# Antibody Fv variants against an Actinomycetes acylphosphatase

This site on an Actinomycetes acylphosphatase mixes acidic and basic side chains with aromatic rings and exposed loop backbone. A binder has to cover the nonpolar parts while giving the polar groups partners to replace the water they lose. All structures and outcomes here are computed, with each effect judged by comparing predicted interfaces, and none is measured.

Target: MISKRVIASGDVQGVYYRDTCRSTAVRHGVRGWVRNLPDGSVEALFEGEPEAVERLVEWAHEGSPAAFVDDVQIFEQEPGGLEGFEVRPTPTPRR

Starting Fv: VH: EVQLVQSGAEVKKPGASVKVSCKASGYLLELDYIHWVRQAPGQGLEWIGGISPKRGTKKYRQKFQGRVTMTADTSTSTVYMELSSLRSEDTAVYYCARSKIIFLGGHPVSIIDVWGQGTLVTVSS VL: DVQVTQSPSSLSASVGDRVTITCRSSQSVGLSTVYKPLSWYLHKPGKAPQLLIYEVSNRFSGVPDRFSGSGSGTDFTLTISSLQPEDFATYYCMQVITQIYTFGQGTKVEIK

This is the structural model for those sequences.
Amino acid sequence: MISKRVIASGDVQGVYYRDTCRSTAVRHGVRGWVRNLPDGSVEALFEGEPEAVERLVEWAHEGSPAAFVDDVQIFEQEPGGLEGFEVRPTPTPRR
Amino acid sequence: EVQLVQSGAEVKKPGASVKVSCKASGYLLELDYIHWVRQAPGQGLEWIGGISPKRGTKKYRQKFQGRVTMTADTSTSTVYMELSSLRSEDTAVYYCARSKIIFLGGHPVSIIDVWGQGTLVTVSS
Amino acid sequence: DVQVTQSPSSLSASVGDRVTITCRSSQSVGLSTVYKPLSWYLHKPGKAPQLLIYEVSNRFSGVPDRFSGSGSGTDFTLTISSLQPEDFATYYCMQVITQIYTFGQGTKVEIK
């Protein structure tokens, strides 16, 4: 069980990136969430078996059919025991 | 109902540039990508690149990077491909083609469903 | 660079024959996603290419059911179950990885 957070940048919003991320995560049994960020990037958290999480990280570089991914930042963290995979709302920017 | 109509044949000398147009008829402001594909004599299909007319996003095959420029004019529903520093091996029929997003089992997939008629570009010394 | 190789490069067949064309990619298609962007096209001289199959095995609208596609990973197949006179053409597979579209070199199907 590992947990990785990714931030994908590029032309990644409004192109079904989040929907495809969720569908791909469910197919591989990966738990977590995905959301748009106010700066135009997409953030996701992947928790699950190491091989499955790495498949989602690999997918994040590809993106959805209409996406153009410039870069993916990857952060490792402790698993939070998440269940399911959800699309979360865009966070409100802090001052 | 969607049609892509390309500009006419061109004859060019090596070192010149060519600009081919592709005009969409109907409702194409929402197209995801317009692609350019060529076929040299006796050769197969070769993807050159694509452009999202609405977003302005462009992607080129590496071998054409630096020689190709794709642009779009959404007000006239027209996309353009300009290829510079022409060589004899650039002699080909150039096609534009539209891709759209359809849903297969709830998932978005992209298909190329409409092609232009092709534009012959001949590069001869 | 992704490389896509078709086999055979050409074939001769009679009307009614079963024809099988293979497509092999240097990179696995759809391993990391729920979709598999592998398509098949038909191209006749003097005409624009036509979509036959998308997402490995899905027939495009109006495509006869004698055309079928299968495969996974790096290996894919187009099958024409009973070749018809209008099926003489060059067939291309095409795959998409990271918005780069790569055609195979083509397979010419001739009557004989």

Numbering is sequential along each chain. Binder residues are marked VH or VL, and unmarked residues belong to the target. Each design is made from the running best, initially the starting Fv, and compared with it.

1. VH Arg55Tyr is predicted to impair binding. The CDR-H2 arginine forms a salt bridge with Asp11 and a hydrogen bond to the Ala66 backbone. The variant cannot be placed reliably, but losing the charge opposite Asp11 is a likely cause.

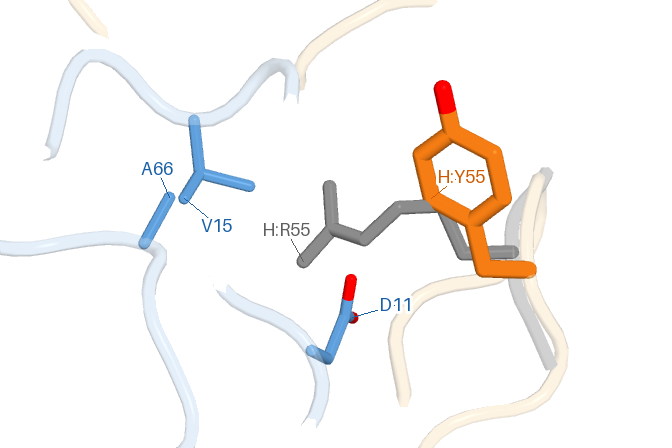
VH Arg55Tyr laid onto the earlier pose near Asp11 and Ala66, with the old side chain gray, the new one orange and target residues blue. The close-ups each come from a single predicted structure, whose polar contacts are dashed; only those that persist from model to model count as bonds in the text.

2. VL Ser32His leaves predicted binding about the same and is not kept. The CDR-L1 serine lies against Glu58 and Trp59 and hydrogen-bonds to Glu62. Histidine keeps that packing, reaches target Arg55, and trades the Glu62 bond for one to Glu58 and a backbone hydrogen bond with Thr24, apparently an even exchange.

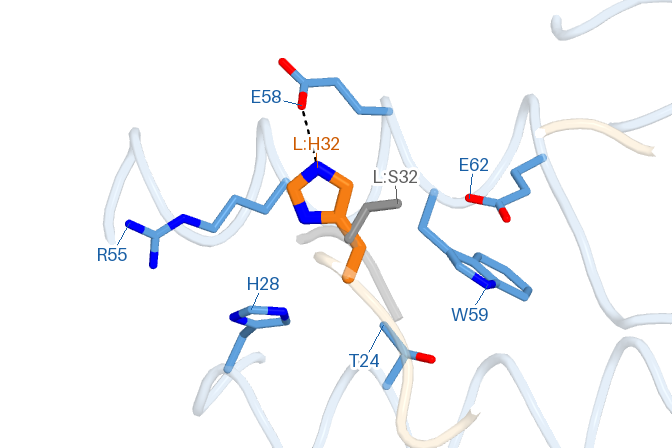
VL Ser32His with target Thr24, Arg55, Glu58, Trp59 and Glu62.

3. With VH Thr57Glu, the modelled interaction gets weaker. This CDR-H2 threonine hydrogen-bonds to Asp11 and rests on Phe68. The new pose is uncertain, though a carboxylate here would probably repel Asp11.

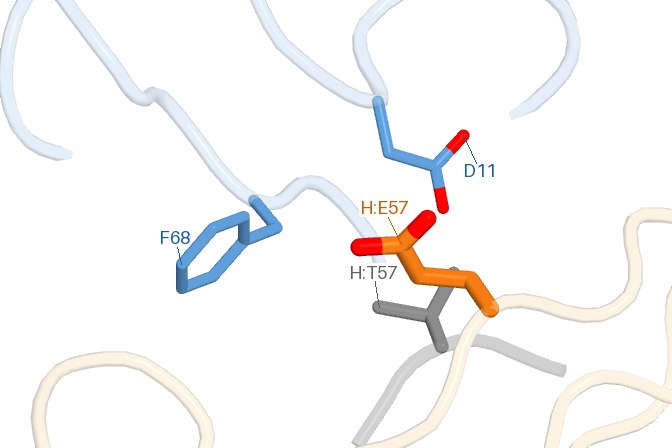
VH Thr57Glu with Asp11 and Phe68.

4. VH Phe103Trp is predicted to diminish binding. The CDR-H3 phenylalanine sits against Tyr16. The larger indole may not fit that space, but there is no dependable pose to confirm this.

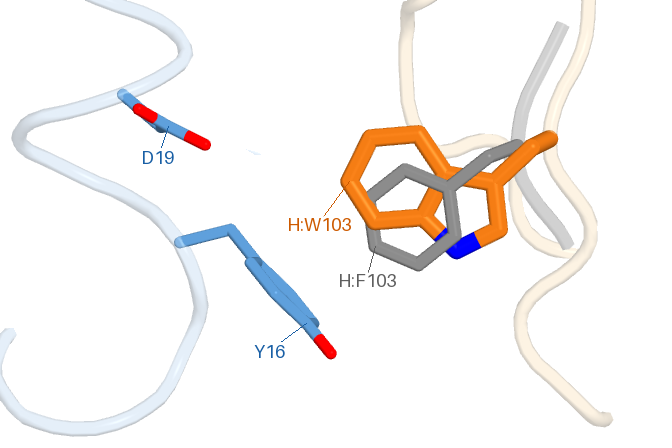
VH Phe103Trp with Tyr16 and Asp19.

5. VH Ile101Glu weakens the modelled interaction. The isoleucine, also in CDR-H3, offers Tyr16 another nonpolar surface. The variant's placement is unclear, and the cost of burying a charge is one plausible explanation.

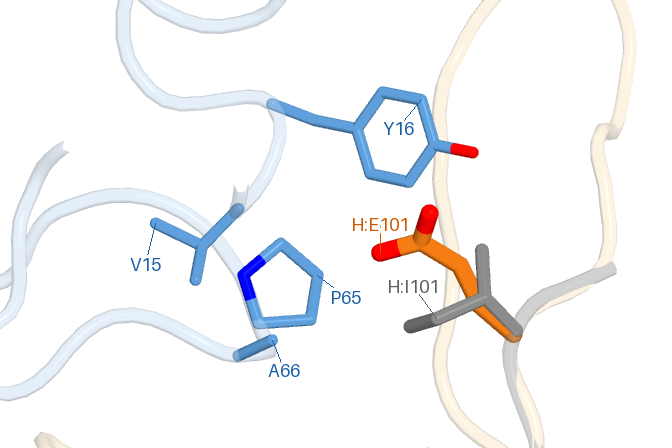
VH Ile101Glu laid onto the earlier pose near Val15, Tyr16, Pro65 and Ala66.

6. VL Ser32Asp is predicted to impair binding. Serine's neighbours include Glu58 and Glu62, so aspartate would add a third acid to the cluster. Repulsion is a reasonable inference, although the model settles on no clear arrangement.

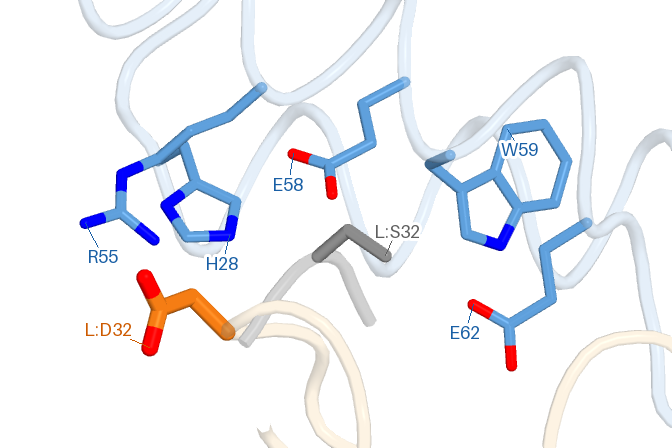
VL Ser32Asp laid onto the earlier pose near Glu58, Trp59 and Glu62.

7. VL Leu31Pro makes the modelled interaction weaker. The leucine makes a backbone hydrogen bond with target Arg55. Proline lacks an amide hydrogen and restricts the backbone, so it may distort CDR-L1, but the resulting pose is unreliable.

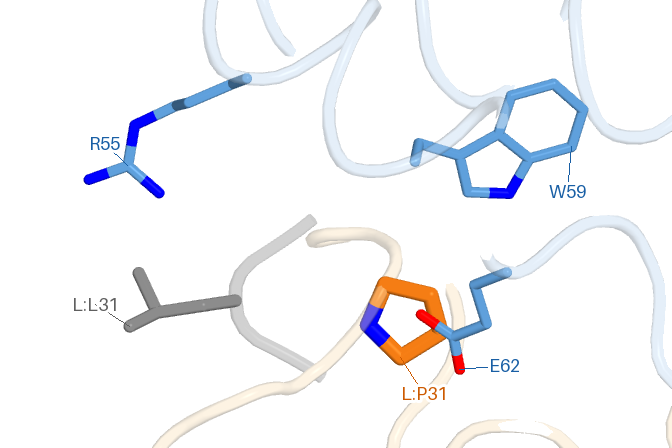
VL Leu31Pro laid onto the earlier pose near target Arg55, Trp59 and Glu62.

8. VL Thr98Arg is predicted to improve binding, and this design becomes the running best. The CDR-L3 threonine simply rests against Glu62, whereas arginine also lies along His61 and makes a backbone hydrogen bond with Glu62. A long cationic side chain plausibly suits this acidic helix. Elsewhere, VL Leu31 gains a backbone hydrogen bond with His28, while VH Ile101 leaves Tyr16 and VL Ser32 loses its bond to Glu62.

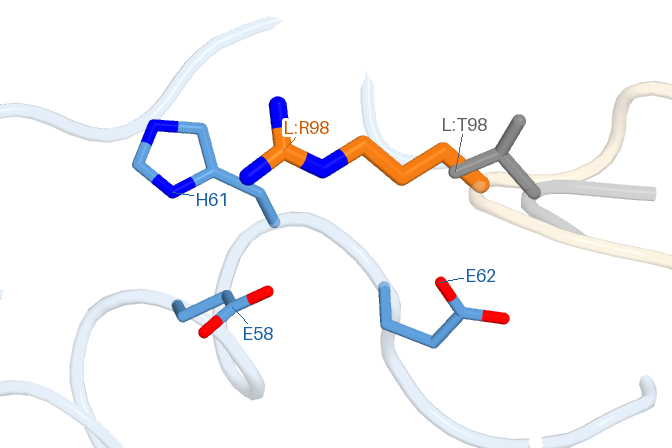
VL Thr98Arg with Glu58, His61 and Glu62.

9. VL Val34Thr makes little difference to predicted binding and is set aside. The CDR-L1 valine touches Ser23 and Arg27, and threonine retains only Ser23. VL Leu31 also loses its His28 bond and VL Tyr35 its Thr20 contact, which suggests that these interactions count for little here.

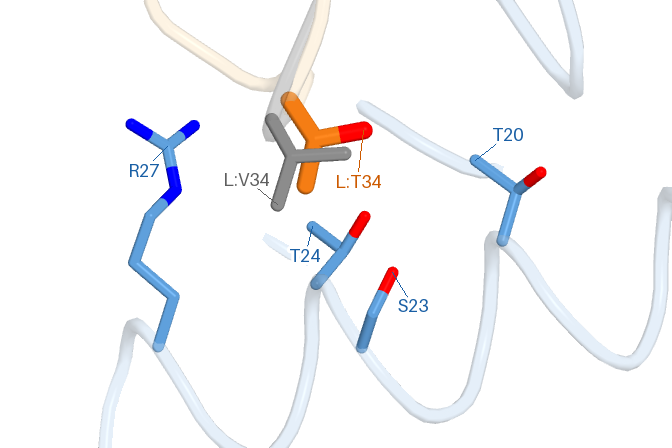
VL Val34Thr with Thr20, Ser23, Thr24 and Arg27.

10. VL Ser32His, now alongside VL Arg98, is predicted to boost binding and is carried forward. Serine at this stage touches only Trp59. Histidine lies against target Arg55 and Glu58 and takes over the backbone hydrogen bond with His28 from VL Leu31. Packing also appears between VH Ile101 and Tyr16, VL Thr33 and Glu62, and VL Val34 and Thr24. The contrast with design 2 may arise because serine no longer has a Glu62 bond to give up.

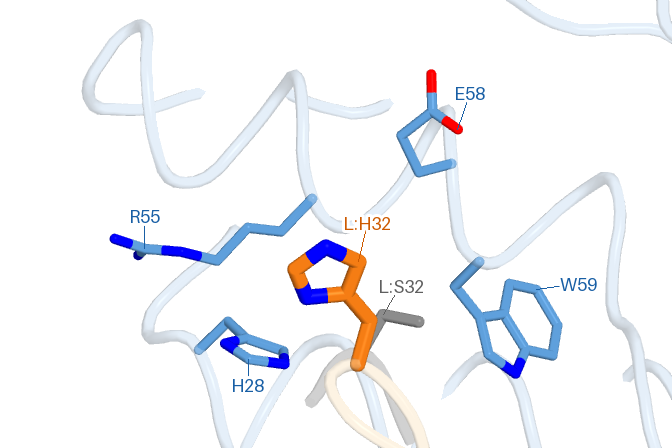
VL Ser32His with target His28, Arg55, Glu58 and Trp59.

11. With VH Phe103Leu, the modelled interaction gets weaker. Leucine loses Tyr16 and finds no lasting partner. Several VL contacts also rearrange, and a salt bridge that VL Arg98 now makes with Glu58 breaks. Taken with design 4, this suggests that Tyr16 favors a ring of phenylalanine's size.

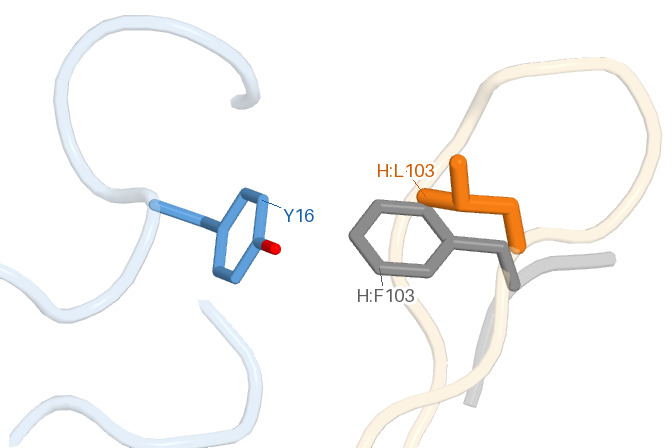
VH Phe103Leu with Tyr16.

12. VL Tyr35Asp + VL Arg98Thr is predicted to impair binding severely. The CDR-L1 tyrosine covers Thr20, Ser64 and Pro65 and hydrogen-bonds to the Gly63 backbone. Aspartate instead pairs with Arg27, and the pose shifts. Threonine keeps the backbone hydrogen bond with Glu62 but gives up His61 and the Glu58 salt bridge. The new ion pair seems a poor replacement, though the two mutations' effects cannot be separated.

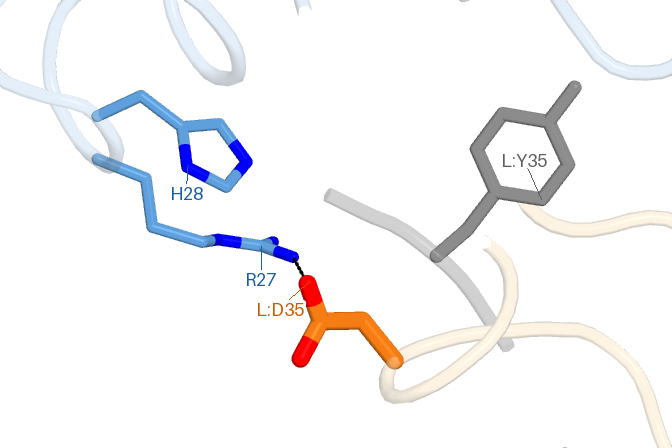
VL Tyr35Asp near Arg27 and His28, with the old binder laid onto the new pose.

13. VL Arg98Lys is predicted to diminish binding. Lysine preserves the Glu58 salt bridge and the backbone hydrogen bond with Glu62, but it no longer touches His61, and CDR-L1 loses contacts with His28, Glu62 and Thr24. Charge alone appears insufficient, and arginine's flat guanidinium group may supply useful packing.

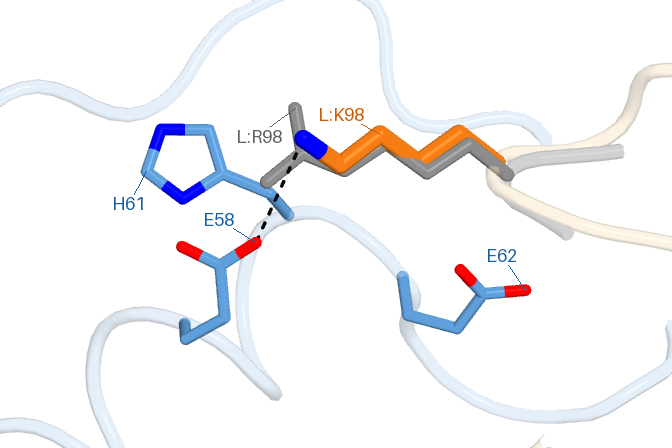
VL Arg98Lys with Glu58, His61 and Glu62.

14. With VL Gln99Lys, the modelled interaction gets stronger, giving a new running best. The CDR-L3 glutamine hydrogen-bonds to the Glu62 backbone and touches Ala67 and Phe68. Lysine bonds to the backbones of Glu62, Ser64 and Ala67, forms a salt bridge with Glu62, and lies against Pro65 and Phe68. Carbonyl oxygens at the end of a helix are good partners for an ammonium group, which probably explains the gain. VH Leu31 also picks up Val15 and Tyr16, while VH Ile101 loses Tyr16, VL Thr33 loses Glu62, and VL Arg98 loses its salt bridge.

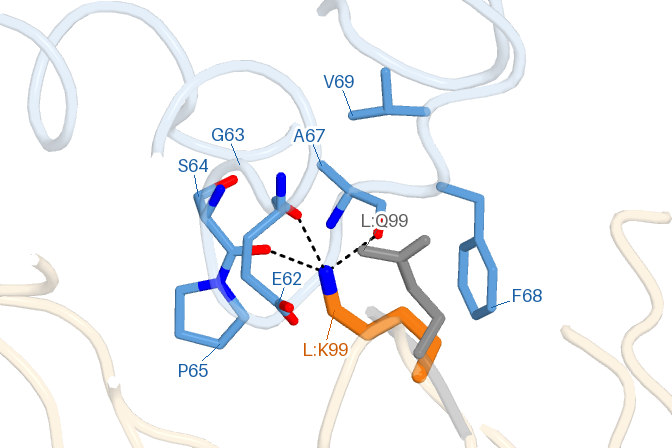
VL Gln99Lys with Glu62, Ser64, Pro65, Ala67 and Phe68.

15. VH Val109Leu + VL His32Gln makes the modelled interaction much weaker. Either residue at VH 109 in CDR-H3 only grazes Pro65. Glutamine holds none of histidine's contacts with target His28, Arg55 and Glu58. VH Leu31 leaves Val15 and Tyr16, and VL Val34 leaves Ser23, although VL Arg98 regains Glu58. The contacts point toward the loss of histidine, but neither mutation is tested alone.

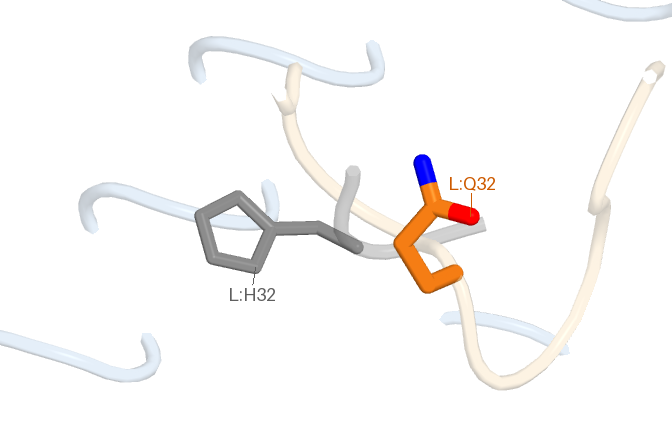
VL His32Gln, with the old binder laid onto the new pose.

16. VH Arg55Asn + VH Pro108Leu is predicted to diminish binding sharply. The mutations remove both the arginine that pairs with Asp11 and the CDR-H3 proline that rests on Tyr16. No trustworthy pose emerges, and lost charge, altered loop shape or both could be responsible.

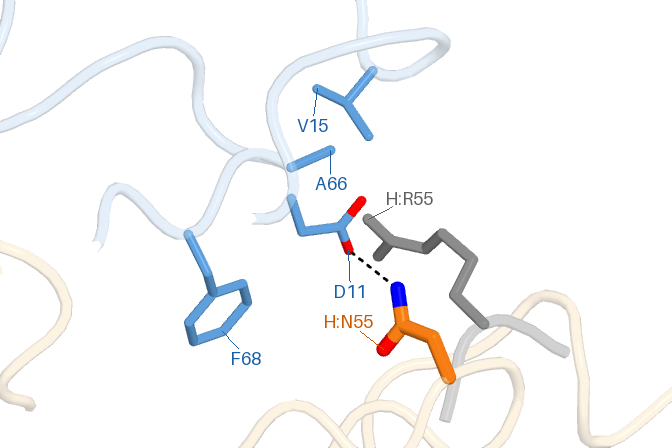
VH Arg55Asn with Asp11, Val15, Ala66 and Phe68.

17. VH His107Ile + VL Ile97Arg is predicted to improve binding, and both mutations are kept. In CDR-H3, histidine has no consistent partner by now, and isoleucine only brushes Ser23. In CDR-L3, arginine replaces a marginal Glu62 contact with a salt bridge to Glu58, and VL Arg98 recovers its own bridge to that residue. Better charge pairing is a plausible reason, but neither mutation can be credited separately.

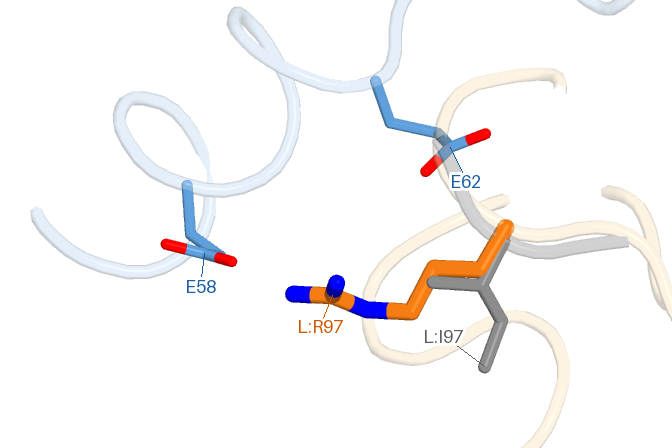
VL Ile97Arg with Glu58 and Glu62.

Design 17 is the overall best, with a confidently modelled interface and far better predicted binding than the start. It carries VH His107Ile + VL Ser32His + VL Ile97Arg + VL Thr98Arg + VL Gln99Lys.

Final Fv: VH: EVQLVQSGAEVKKPGASVKVSCKASGYLLELDYIHWVRQAPGQGLEWIGGISPKRGTKKYRQKFQGRVTMTADTSTSTVYMELSSLRSEDTAVYYCARSKIIFLGGIPVSIIDVWGQGTLVTVSS VL: DVQVTQSPSSLSASVGDRVTITCRSSQSVGLHTVYKPLSWYLHKPGKAPQLLIYEVSNRFSGVPDRFSGSGSGTDFTLTISSLQPEDFATYYCMQVRRKIYTFGQGTKVEIK

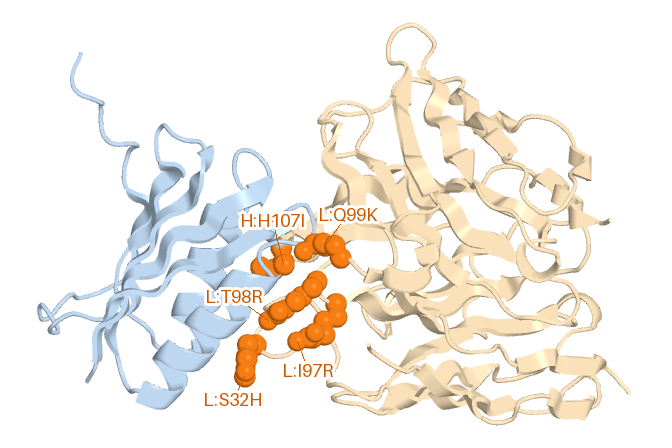
The whole final complex, with the target pale blue, the binder pale orange and side chains that differ from the start as orange spheres.

The predictions favor a binder that meets this target's acids with well-placed positive charge. In CDR-L3, that means arginine at VL 98 against Glu58 and His61, and lysine at VL 99 against Glu62 and the adjoining backbone. VL Arg97 fits the pattern, though it is tested only in a pair. In CDR-H2, VH Arg55 and the small, neutral VH Thr57 hold Asp11.

The favored packing places VH Phe103, VH Pro108 and VH Leu31 around Tyr16, with nonpolar VH Ile101 nearby on Ala66. In CDR-L1, VL Tyr35 covers Ser64 and Pro65, and histidine is preferred at VL 32 once VL Arg98 is present. VL 34 accepts valine or threonine.

The predictions argue against acids at VH 57, VH 101 and VL 32, proline at VL 31, tyrosine at VH 55, and tryptophan or leucine at VH 103. Aspartate at VL 35 and glutamine at VL 32 are also suspect, on the less direct evidence of paired mutations.